User: What surface does this minibinder cover on the ribosomal silencing factor RsfS from Bacillota?

Target: MTEASAVRIAKAAARAADDKKADDVQVLKMPEVMAETEYFVICSAETHVQVRTIVDAVVDALAKEGVKPLRQEGGPGNSWILLDFGAVIVHVFLEGDREYYSLERLWADAQPVAWDA

Starting binder: SPPSPVWQLSRLLARAFQMIVEVGKSGEVTEEDREEILSTLREILDVLENKGISERIASAVKEFIIEIGRDNGLQFVVDFIEQ

Backbone model:
């Protein structure tokens, strides 16, 4: 997946999550030292039902871009779901599981990317 | 294609986070809980040491684990990482 393709896919995932009213939607560009993963897309939702709705919306939106997930961690009842699209990893959290353990701190070298323009 | 080191790290962190929070809420730490948590933490450390993760990210990951361990009353998590 090219850099231009990876950023487009990351933004599509972010917009799909936002369309389903995900909270705190962020796109982070990963440092070049981690070339296999170029972007994180991070968001949260207030209920398990909404988490599933967001996950399904992201998968559906990226399928229209010709991209399907390589693997998933977590399912119904889990509070942190991950989708691996190769150069893009999507994180969907259940809000209320201590939001201040935010992923931004873990990946302090990552740079925010505007996605809603 | 094989999972990236970032995916491996992210998956293990999600598992550790979920276990630490669940055990912290229960207020009781069984030997099985302790062993499962520590096993996951060892896998995280292995990824940090052996898969090309930068020292800055490795430090941030360790601080994250210490914070969730402390906030959930699991001193053994904090002790494990700080050793």
């Amino acid at each position: 997946m090219t850099e231009a393709s990876a950023v487009r896919i990351a933004k599509a995932a972010a917009r799909a999550a936002d369309d389903k009213k995900a909270d705190d939607v962020q796109v982070l560009k990963m440092p070049e030292v981690m070339a296999e993963t170029e972007y994180f897309v991070i968001c949260s939702a207030e209920t398990h039902v909404q988490v599933r709705t967001i996950v399904d919306a992201v998968v559906d939106a990226l399928a229209k871009e010709g991209v399907k997930p390589l693997r998933q961690e977590g399912g119904p009842g889990n509070s942190w779901i991950l989708l691996d699209f190769g150069a893009v990893i999507v994180h969907v959290f259940l809000e209320g599981d201590r939001e201040y353990y935010s992923l931004e701190r873990l990946w302090a070298d990552a740079q925010p990317v505007a996605w809603d323009a | 294609s094989p999972p990236s080191p970032v995916w491996q790290l992210s998956r293990l962190l999600a598992r550790a986070f979920q276990m630490i929070v669940e055990v912290g809420k229960s207020g009781e730490v069984t030997e099985e809980d302790r062993e499962e948590i520590l096993s996951t933490l060892r896998e995280i450390l292995d990824v940090l040491e052996n898969k090309g993760i930068s020292e800055r990210i490795a430090s941030a990951v360790k601080e994250f684990i210490i914070e969730i361990g402390r906030d959930n009353g699991l001193q053994f998590v904090v002790d494990f990482i700080e050793q």

Advisor: It covers a patch of beta strands, their neighboring loops and part of a helix, mainly using its own first and third helices. All structures here are modeled, so every effect on binding is a prediction rather than a measurement.

User: Is the Val6→Ala + Ser10→Ala candidate a stronger binder?

Advisor: Yes, it is predicted to be stronger, and it becomes the running best. Both positions lie in the binder's first helix. Ala6 keeps valine's contacts with target Thr37 and Phe40 but gives up Met34 and Trp107. Ser10 only grazes the target, whereas Ala10 rests on its Leu82. A nonpolar methyl may suit that spot better than a hydroxyl, but neither mutation can be credited alone.

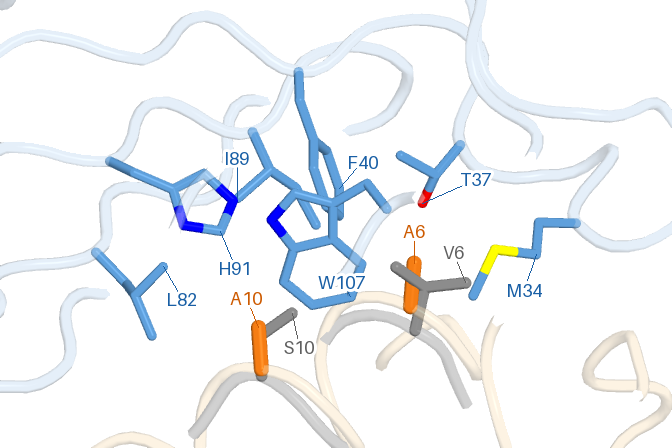
Val6→Ala + Ser10→Ala appears with old side chains gray, new ones orange, and target residues including Phe40 and Leu82 blue. These views use one predicted model apiece and draw its polar contacts as dashes; some don't hold up in repeat predictions, and the text doesn't count them.

User: Is Leu13→Ile + Val21→Ile bad news for binding?

Advisor: No, the prediction is neutral, so neither is kept. Along the first helix, Ile13 meets target Trp80 as leucine does, while position 21 trades a faint touch on target Tyr101 for one on Asp97.

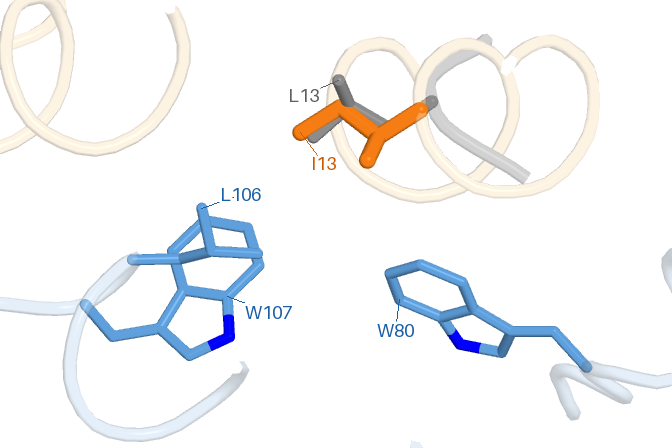
Leu13→Ile is shown with target Trp80, Leu106 and Trp107.

User: Describe the change in predicted affinity from Ala14→Val.

Advisor: Predicted affinity falls. Alanine lies against target Trp80, and valine also reaches Glu73 and Leu82, while binder Arg56 loses its salt bridge to target Asp109. The branched side chain may be too bulky for the helix to sit comfortably.

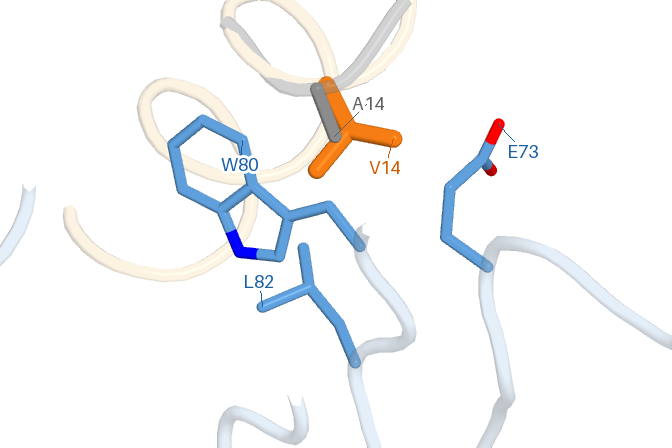
Ala14→Val is shown with target Glu73, Trp80 and Leu82.

User: Does Leu13→Val do anything to binding at all?

Advisor: Not really, it is computed to be neutral, and leucine stays. Valine still reaches target Trp80, suggesting that a somewhat smaller aliphatic side chain is enough here.

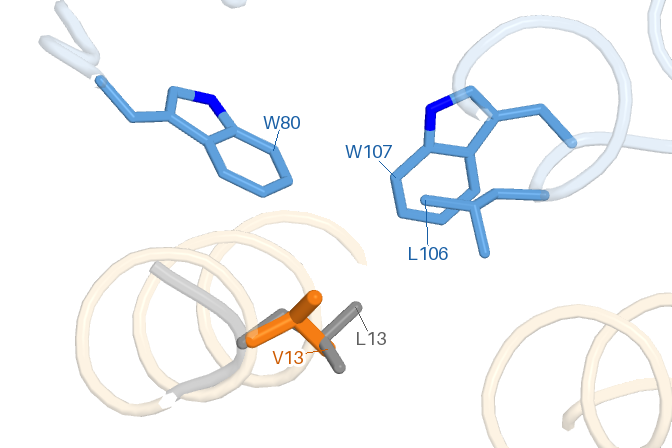
Leu13→Val appears beside target Trp80, Leu106 and Trp107.

User: How does binding shift, if at all, with Arg56→Glu?

Advisor: Predicted binding hardly shifts, and arginine stays. In the binder's third helix, a salt bridge to target Asp109 gives way to two neighboring negative charges. That would usually be unfavorable, so this pairing probably contributes little.

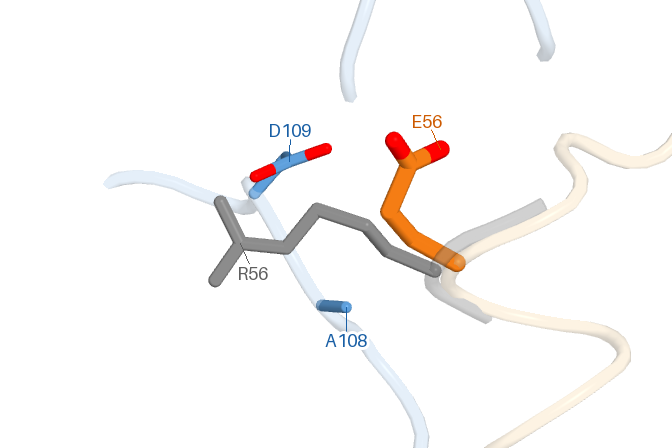
Arg56→Glu is drawn with target Ala108 and Asp109.

User: Is the Phe17→Ile candidate a stronger binder?

Advisor: No, it is predicted to be weaker. In the first helix, the phenylalanine ring lies against target Trp80, Asp97 and Tyr101, while isoleucine meets Tyr100 and Leu103 instead. Those new contacts apparently fail to replace the old ones, perhaps especially Trp80.

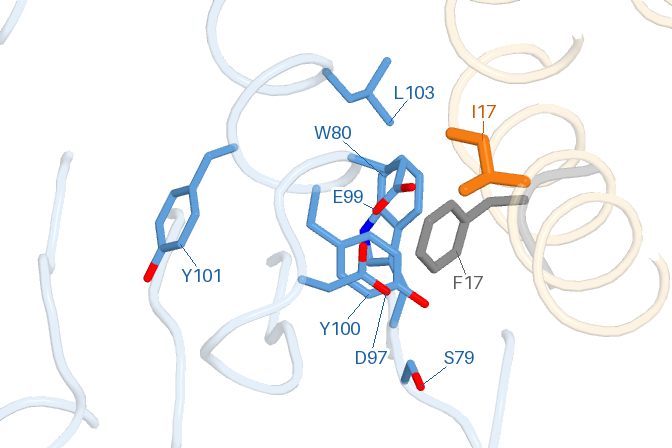
Phe17→Ile is shown with target Trp80, Asp97, Tyr100, Tyr101 and Leu103.

User: Is Arg11→Leu + Ala14→Leu bad news for binding?

Advisor: Yes, modeled binding suffers. Binder Leu11 keeps arginine's contact with target Glu73, and Leu14 adds target Leu82 to the existing Trp80 contact. Crowding at position 14 would fit the valine result, though the paired change leaves the cause uncertain.

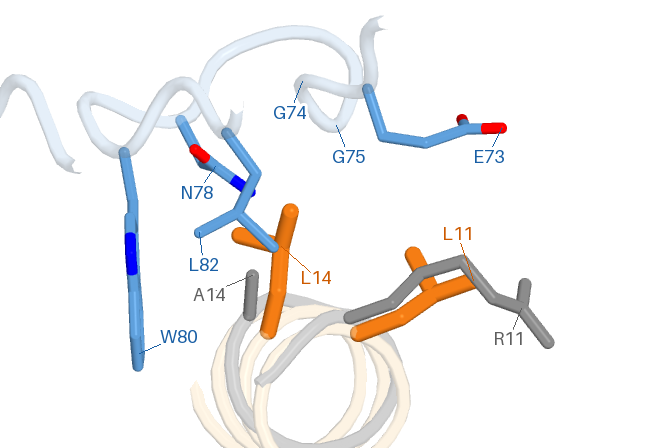
Arg11→Leu + Ala14→Leu appears with target Glu73, Trp80 and Leu82.

User: What happens to predicted affinity with Pro5→Arg?

Advisor: It holds steady, so proline stays. At the start of the first helix, proline just brushes target Glu36. Arginine forms a salt bridge with it and a hydrogen bond to the backbone of target Val33. The cost of pulling a flexible, charged side chain from water may cancel those gains.

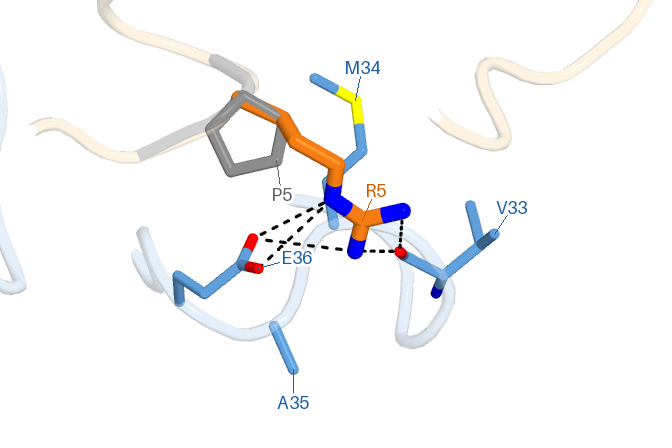
Pro5→Arg is drawn with target Val33 and Glu36.

User: Does Ala10→Lys do anything to binding?

Advisor: Yes, it greatly weakens predicted binding. Lysine leaves target Leu82 for Phe40 and a salt bridge with Glu38. Meanwhile, binder Ser4 loses its hydrogen bond to target Thr37, and binder Ala6 loses Thr37 and Phe40. A long, charged side chain seems to disrupt this close fit.

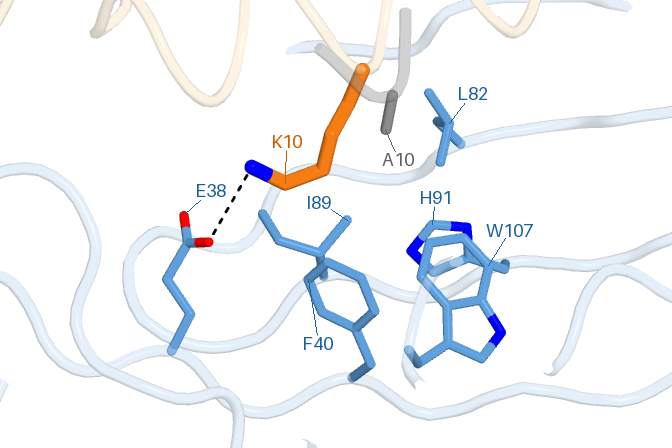
Ala10→Lys is shown with target Glu38, Phe40 and Leu82.

User: Can you tell me how binding shifts, if at all, with Arg11→Met?

Advisor: Predicted binding shifts upward, and Met11 joins Ala6 and Ala10 in the running best. Both side chains lie against target Glu73, and binder Phe17 loses its contact with target Asp97, so the contacts do not explain the gain.

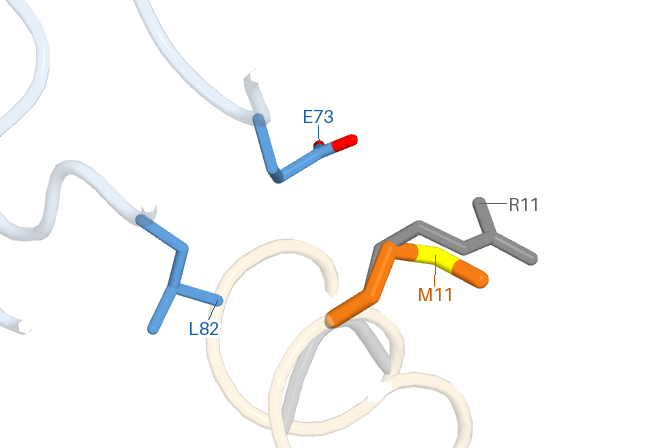
Arg11→Met appears beside target Glu73 and Leu82.

User: Is the Leu13→Pro + Phe17→Gly candidate a stronger binder?

Advisor: No, it is predicted to be far weaker. Both original residues touch target Trp80, and neither replacement holds any lasting contact. Binder Phe64 also loses Trp80. Proline and glycine both tend to destabilize helices, which may compound the lost packing.

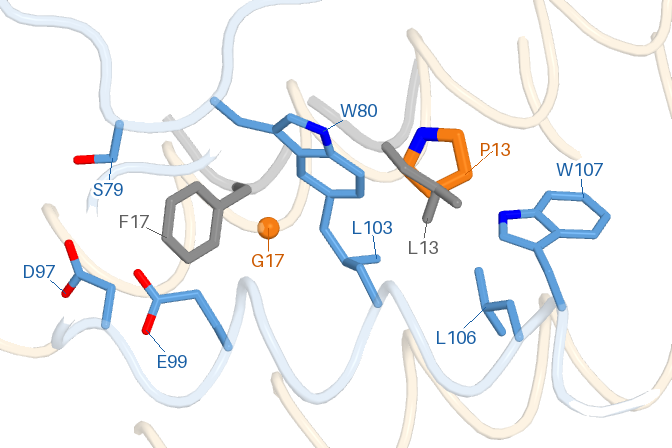
Leu13→Pro + Phe17→Gly is drawn with target Ser79, Trp80 and Glu99.

User: Is Ile68→Arg bad news for binding?

Advisor: Yes, computed binding suffers. This third-helix isoleucine has no stable target partner, and arginine only skims target Glu99 and Ser102. Binder Ala6, Phe17 and Gln18 lose contacts with target Met34, Ser79 and Asn78, respectively, so the harm may be indirect.

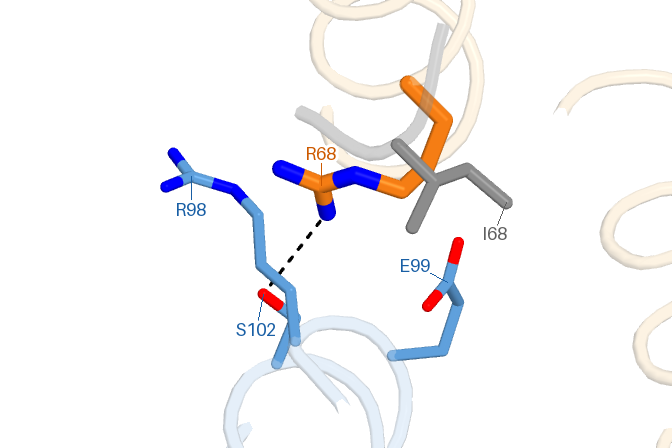
Ile68→Arg is shown with target Arg98, Glu99 and Ser102.

User: Describe the change in predicted affinity from Leu13→Trp.

Advisor: It falls sharply. Tryptophan keeps target Trp80 and adds Leu106, but binder Ala6, Ala10 and Phe17 lose contact with target Met34, Leu82 and Ser79, respectively. Since the smaller valine is tolerated, the large ring plausibly wedges the first helix away from the target.

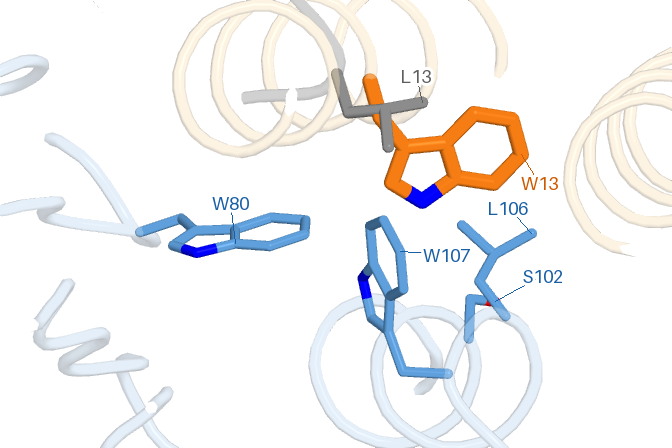
Leu13→Trp appears with target Trp80, Leu106 and Trp107.

User: Does Ser1→His + Pro2→Ala do anything to binding at all?

Advisor: Yes, it weakens predicted binding. In the binder's opening loop, position 1 keeps its backbone hydrogen bond to target Arg71, and position 2 still grazes that residue. These contacts offer no explanation, though losing proline might loosen the loop.

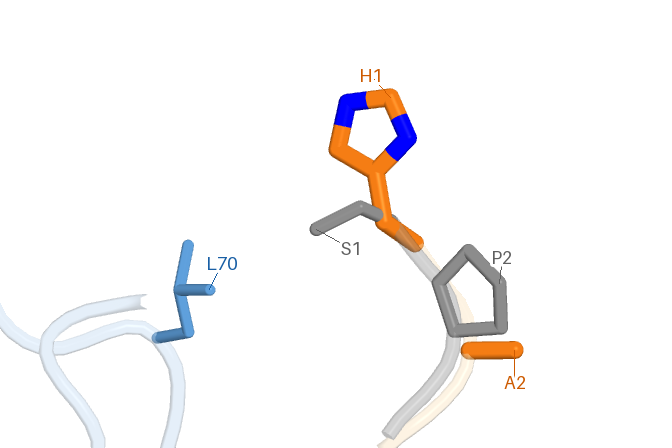
Ser1→His + Pro2→Ala is drawn with target Leu70.

User: How does binding shift, if at all, with Trp7→Gln + Arg56→His?

Advisor: Modeled binding shifts steeply downward. Binder Trp7 spreads across the target's strands, touching Arg71, Gln72, Glu73, Leu82, Leu83, Asp84 and Ile89. Glutamine manages only Ile89 and a hydrogen bond to Asp84, and the opening loop loses its hold on target Arg71 and Thr37. Binder His56 gives up the salt bridge to target Asp109. Because Arg56→Glu is tolerated, losing the broad tryptophan ring is the likelier cause.

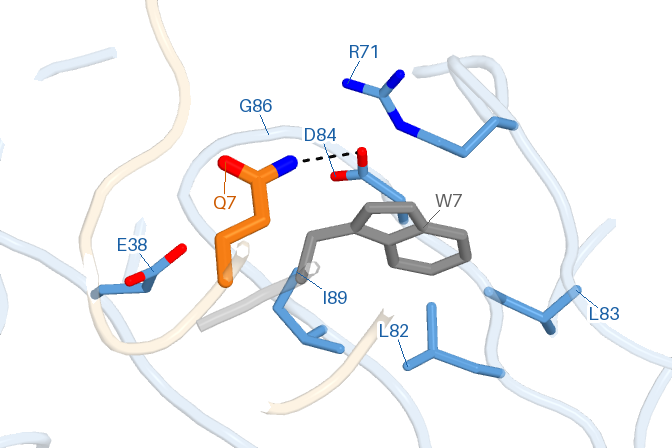
Trp7→Gln is shown with target Arg71, Leu82, Asp84 and Ile89.

User: Is the Ile57→Gln + Ala60→Glu candidate a stronger binder?

Advisor: No, it is expected to bind about as well, and neither mutation is kept. In the third helix, position 57 trades contact with target Trp107 for a hydrogen bond to the Leu106 backbone. Position 60 trades target Leu106 for a salt bridge with Arg105. Polar gains may roughly balance nonpolar losses.

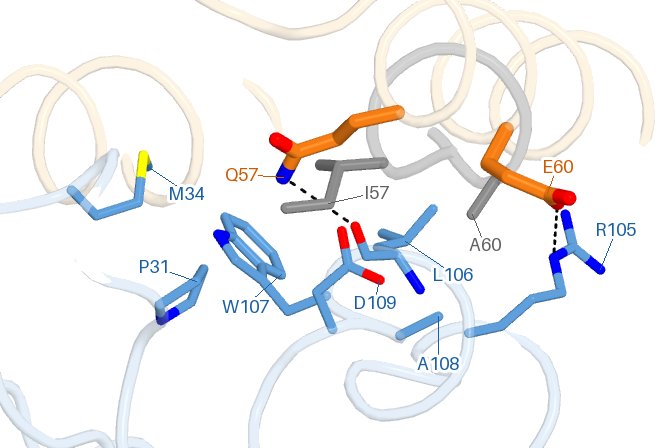
Ile57→Gln + Ala60→Glu appears with target Arg105, Leu106 and Trp107.

User: Is Pro2→Gly + Leu9→Trp bad news for binding?

Advisor: Yes, predicted binding suffers. Gly2 loses a faint touch on target Arg71, while position 9 moves from target Trp107 to Met34 and Leu106. Binder Ala6, Ala10 and Phe64 lose target Met34, Leu82 and Leu106, respectively. The ring may displace its neighbors, or glycine may slacken the loop.

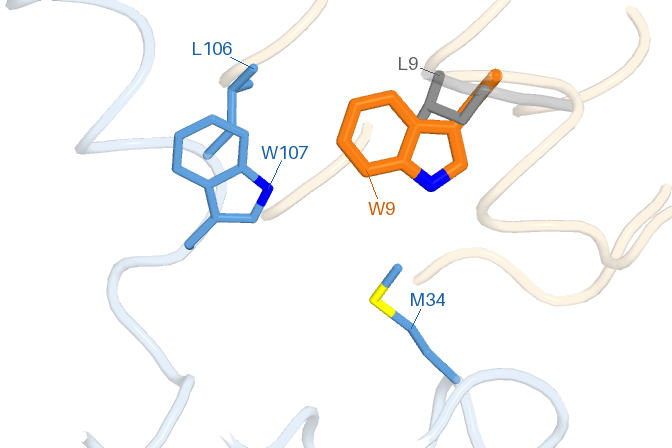
Leu9→Trp is drawn with target Met34, Leu106 and Trp107.

User: What happens to predicted affinity with Phe17→Asp + Phe64→Tyr?

Advisor: It holds steady, and the running best is unchanged. Binder Asp17 gives up target Ser79 and Glu99 but keeps Trp80, unlike Ile17, and forms a salt bridge with target Arg98. Binder Tyr64 retains target Trp80 and Leu106 and adds Tyr101. Each change may be harmless, or one may offset the other.

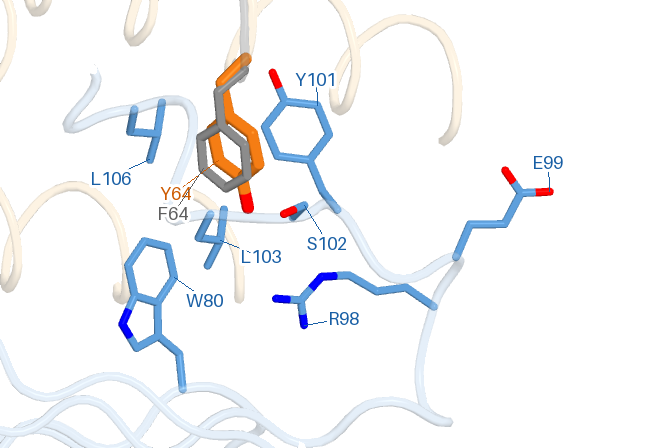
Phe64→Tyr is shown with target Trp80, Tyr101 and Leu106.

User: Does Ala6→Tyr do anything to binding?

Advisor: Yes, it strengthens predicted binding and enters the running best. Alanine touches target Met34, Thr37 and Phe40. Tyrosine keeps Phe40, reaches Met30, Pro31, Val33 and Glu38, and hydrogen-bonds to the Pro31 backbone. Binder Ser4 switches its hydrogen bond from target Thr37 to Glu38. This target loop appears to accommodate a ring with a polar tip.

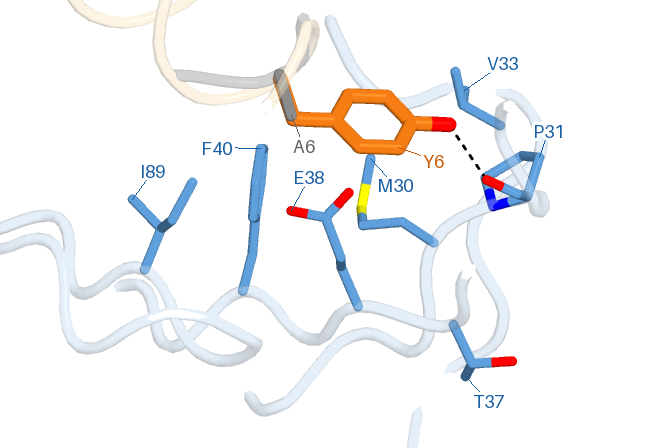
Ala6→Tyr appears with target Met30, Pro31, Val33, Glu38 and Phe40.

User: Which candidate is best overall?

Advisor: The one carrying Val6→Tyr + Ser10→Ala + Arg11→Met. It is predicted to bind far better than the start, and its interface is modeled with confidence.

Final binder: SPPSPYWQLAMLLARAFQMIVEVGKSGEVTEEDREEILSTLREILDVLENKGISERIASAVKEFIIEIGRDNGLQFVVDFIEQ

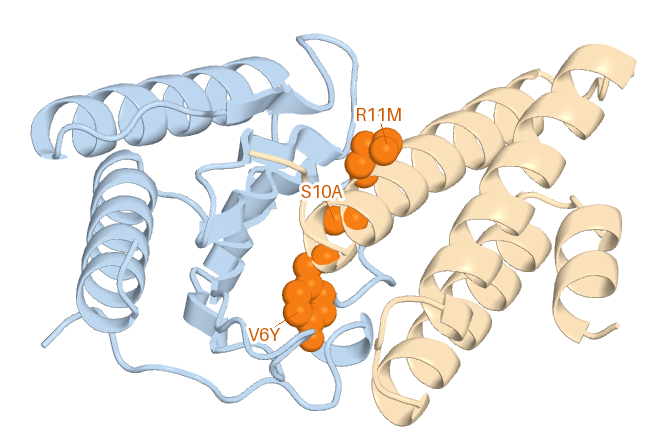
The whole complex shows the target in pale blue, the binder in pale orange, and side chains that differ from the start as orange spheres.

User: What does this target want from a binder?

Advisor: The predictions favor a closely seated first helix, with binder Trp7 across the target's strands and Tyr6 against the loop around target Pro31. They favor small alanines at binder positions 10 and 14, methionine over arginine at 11, a modest aliphatic side chain at 13, and a residue at 17 that keeps contact with target Trp80. The third helix covers the region around target Leu106 and tolerates some polar substitutions, though added salt bridges bring no clear predicted gain.

They argue against lysine at binder position 10, extra bulk at 13 or 14, isoleucine at 17 and arginine at 68. Less certainly, because the mutations come in pairs, they also disfavor losing Trp7 or Pro2, placing tryptophan at 9, and putting proline or glycine in the middle of the first helix.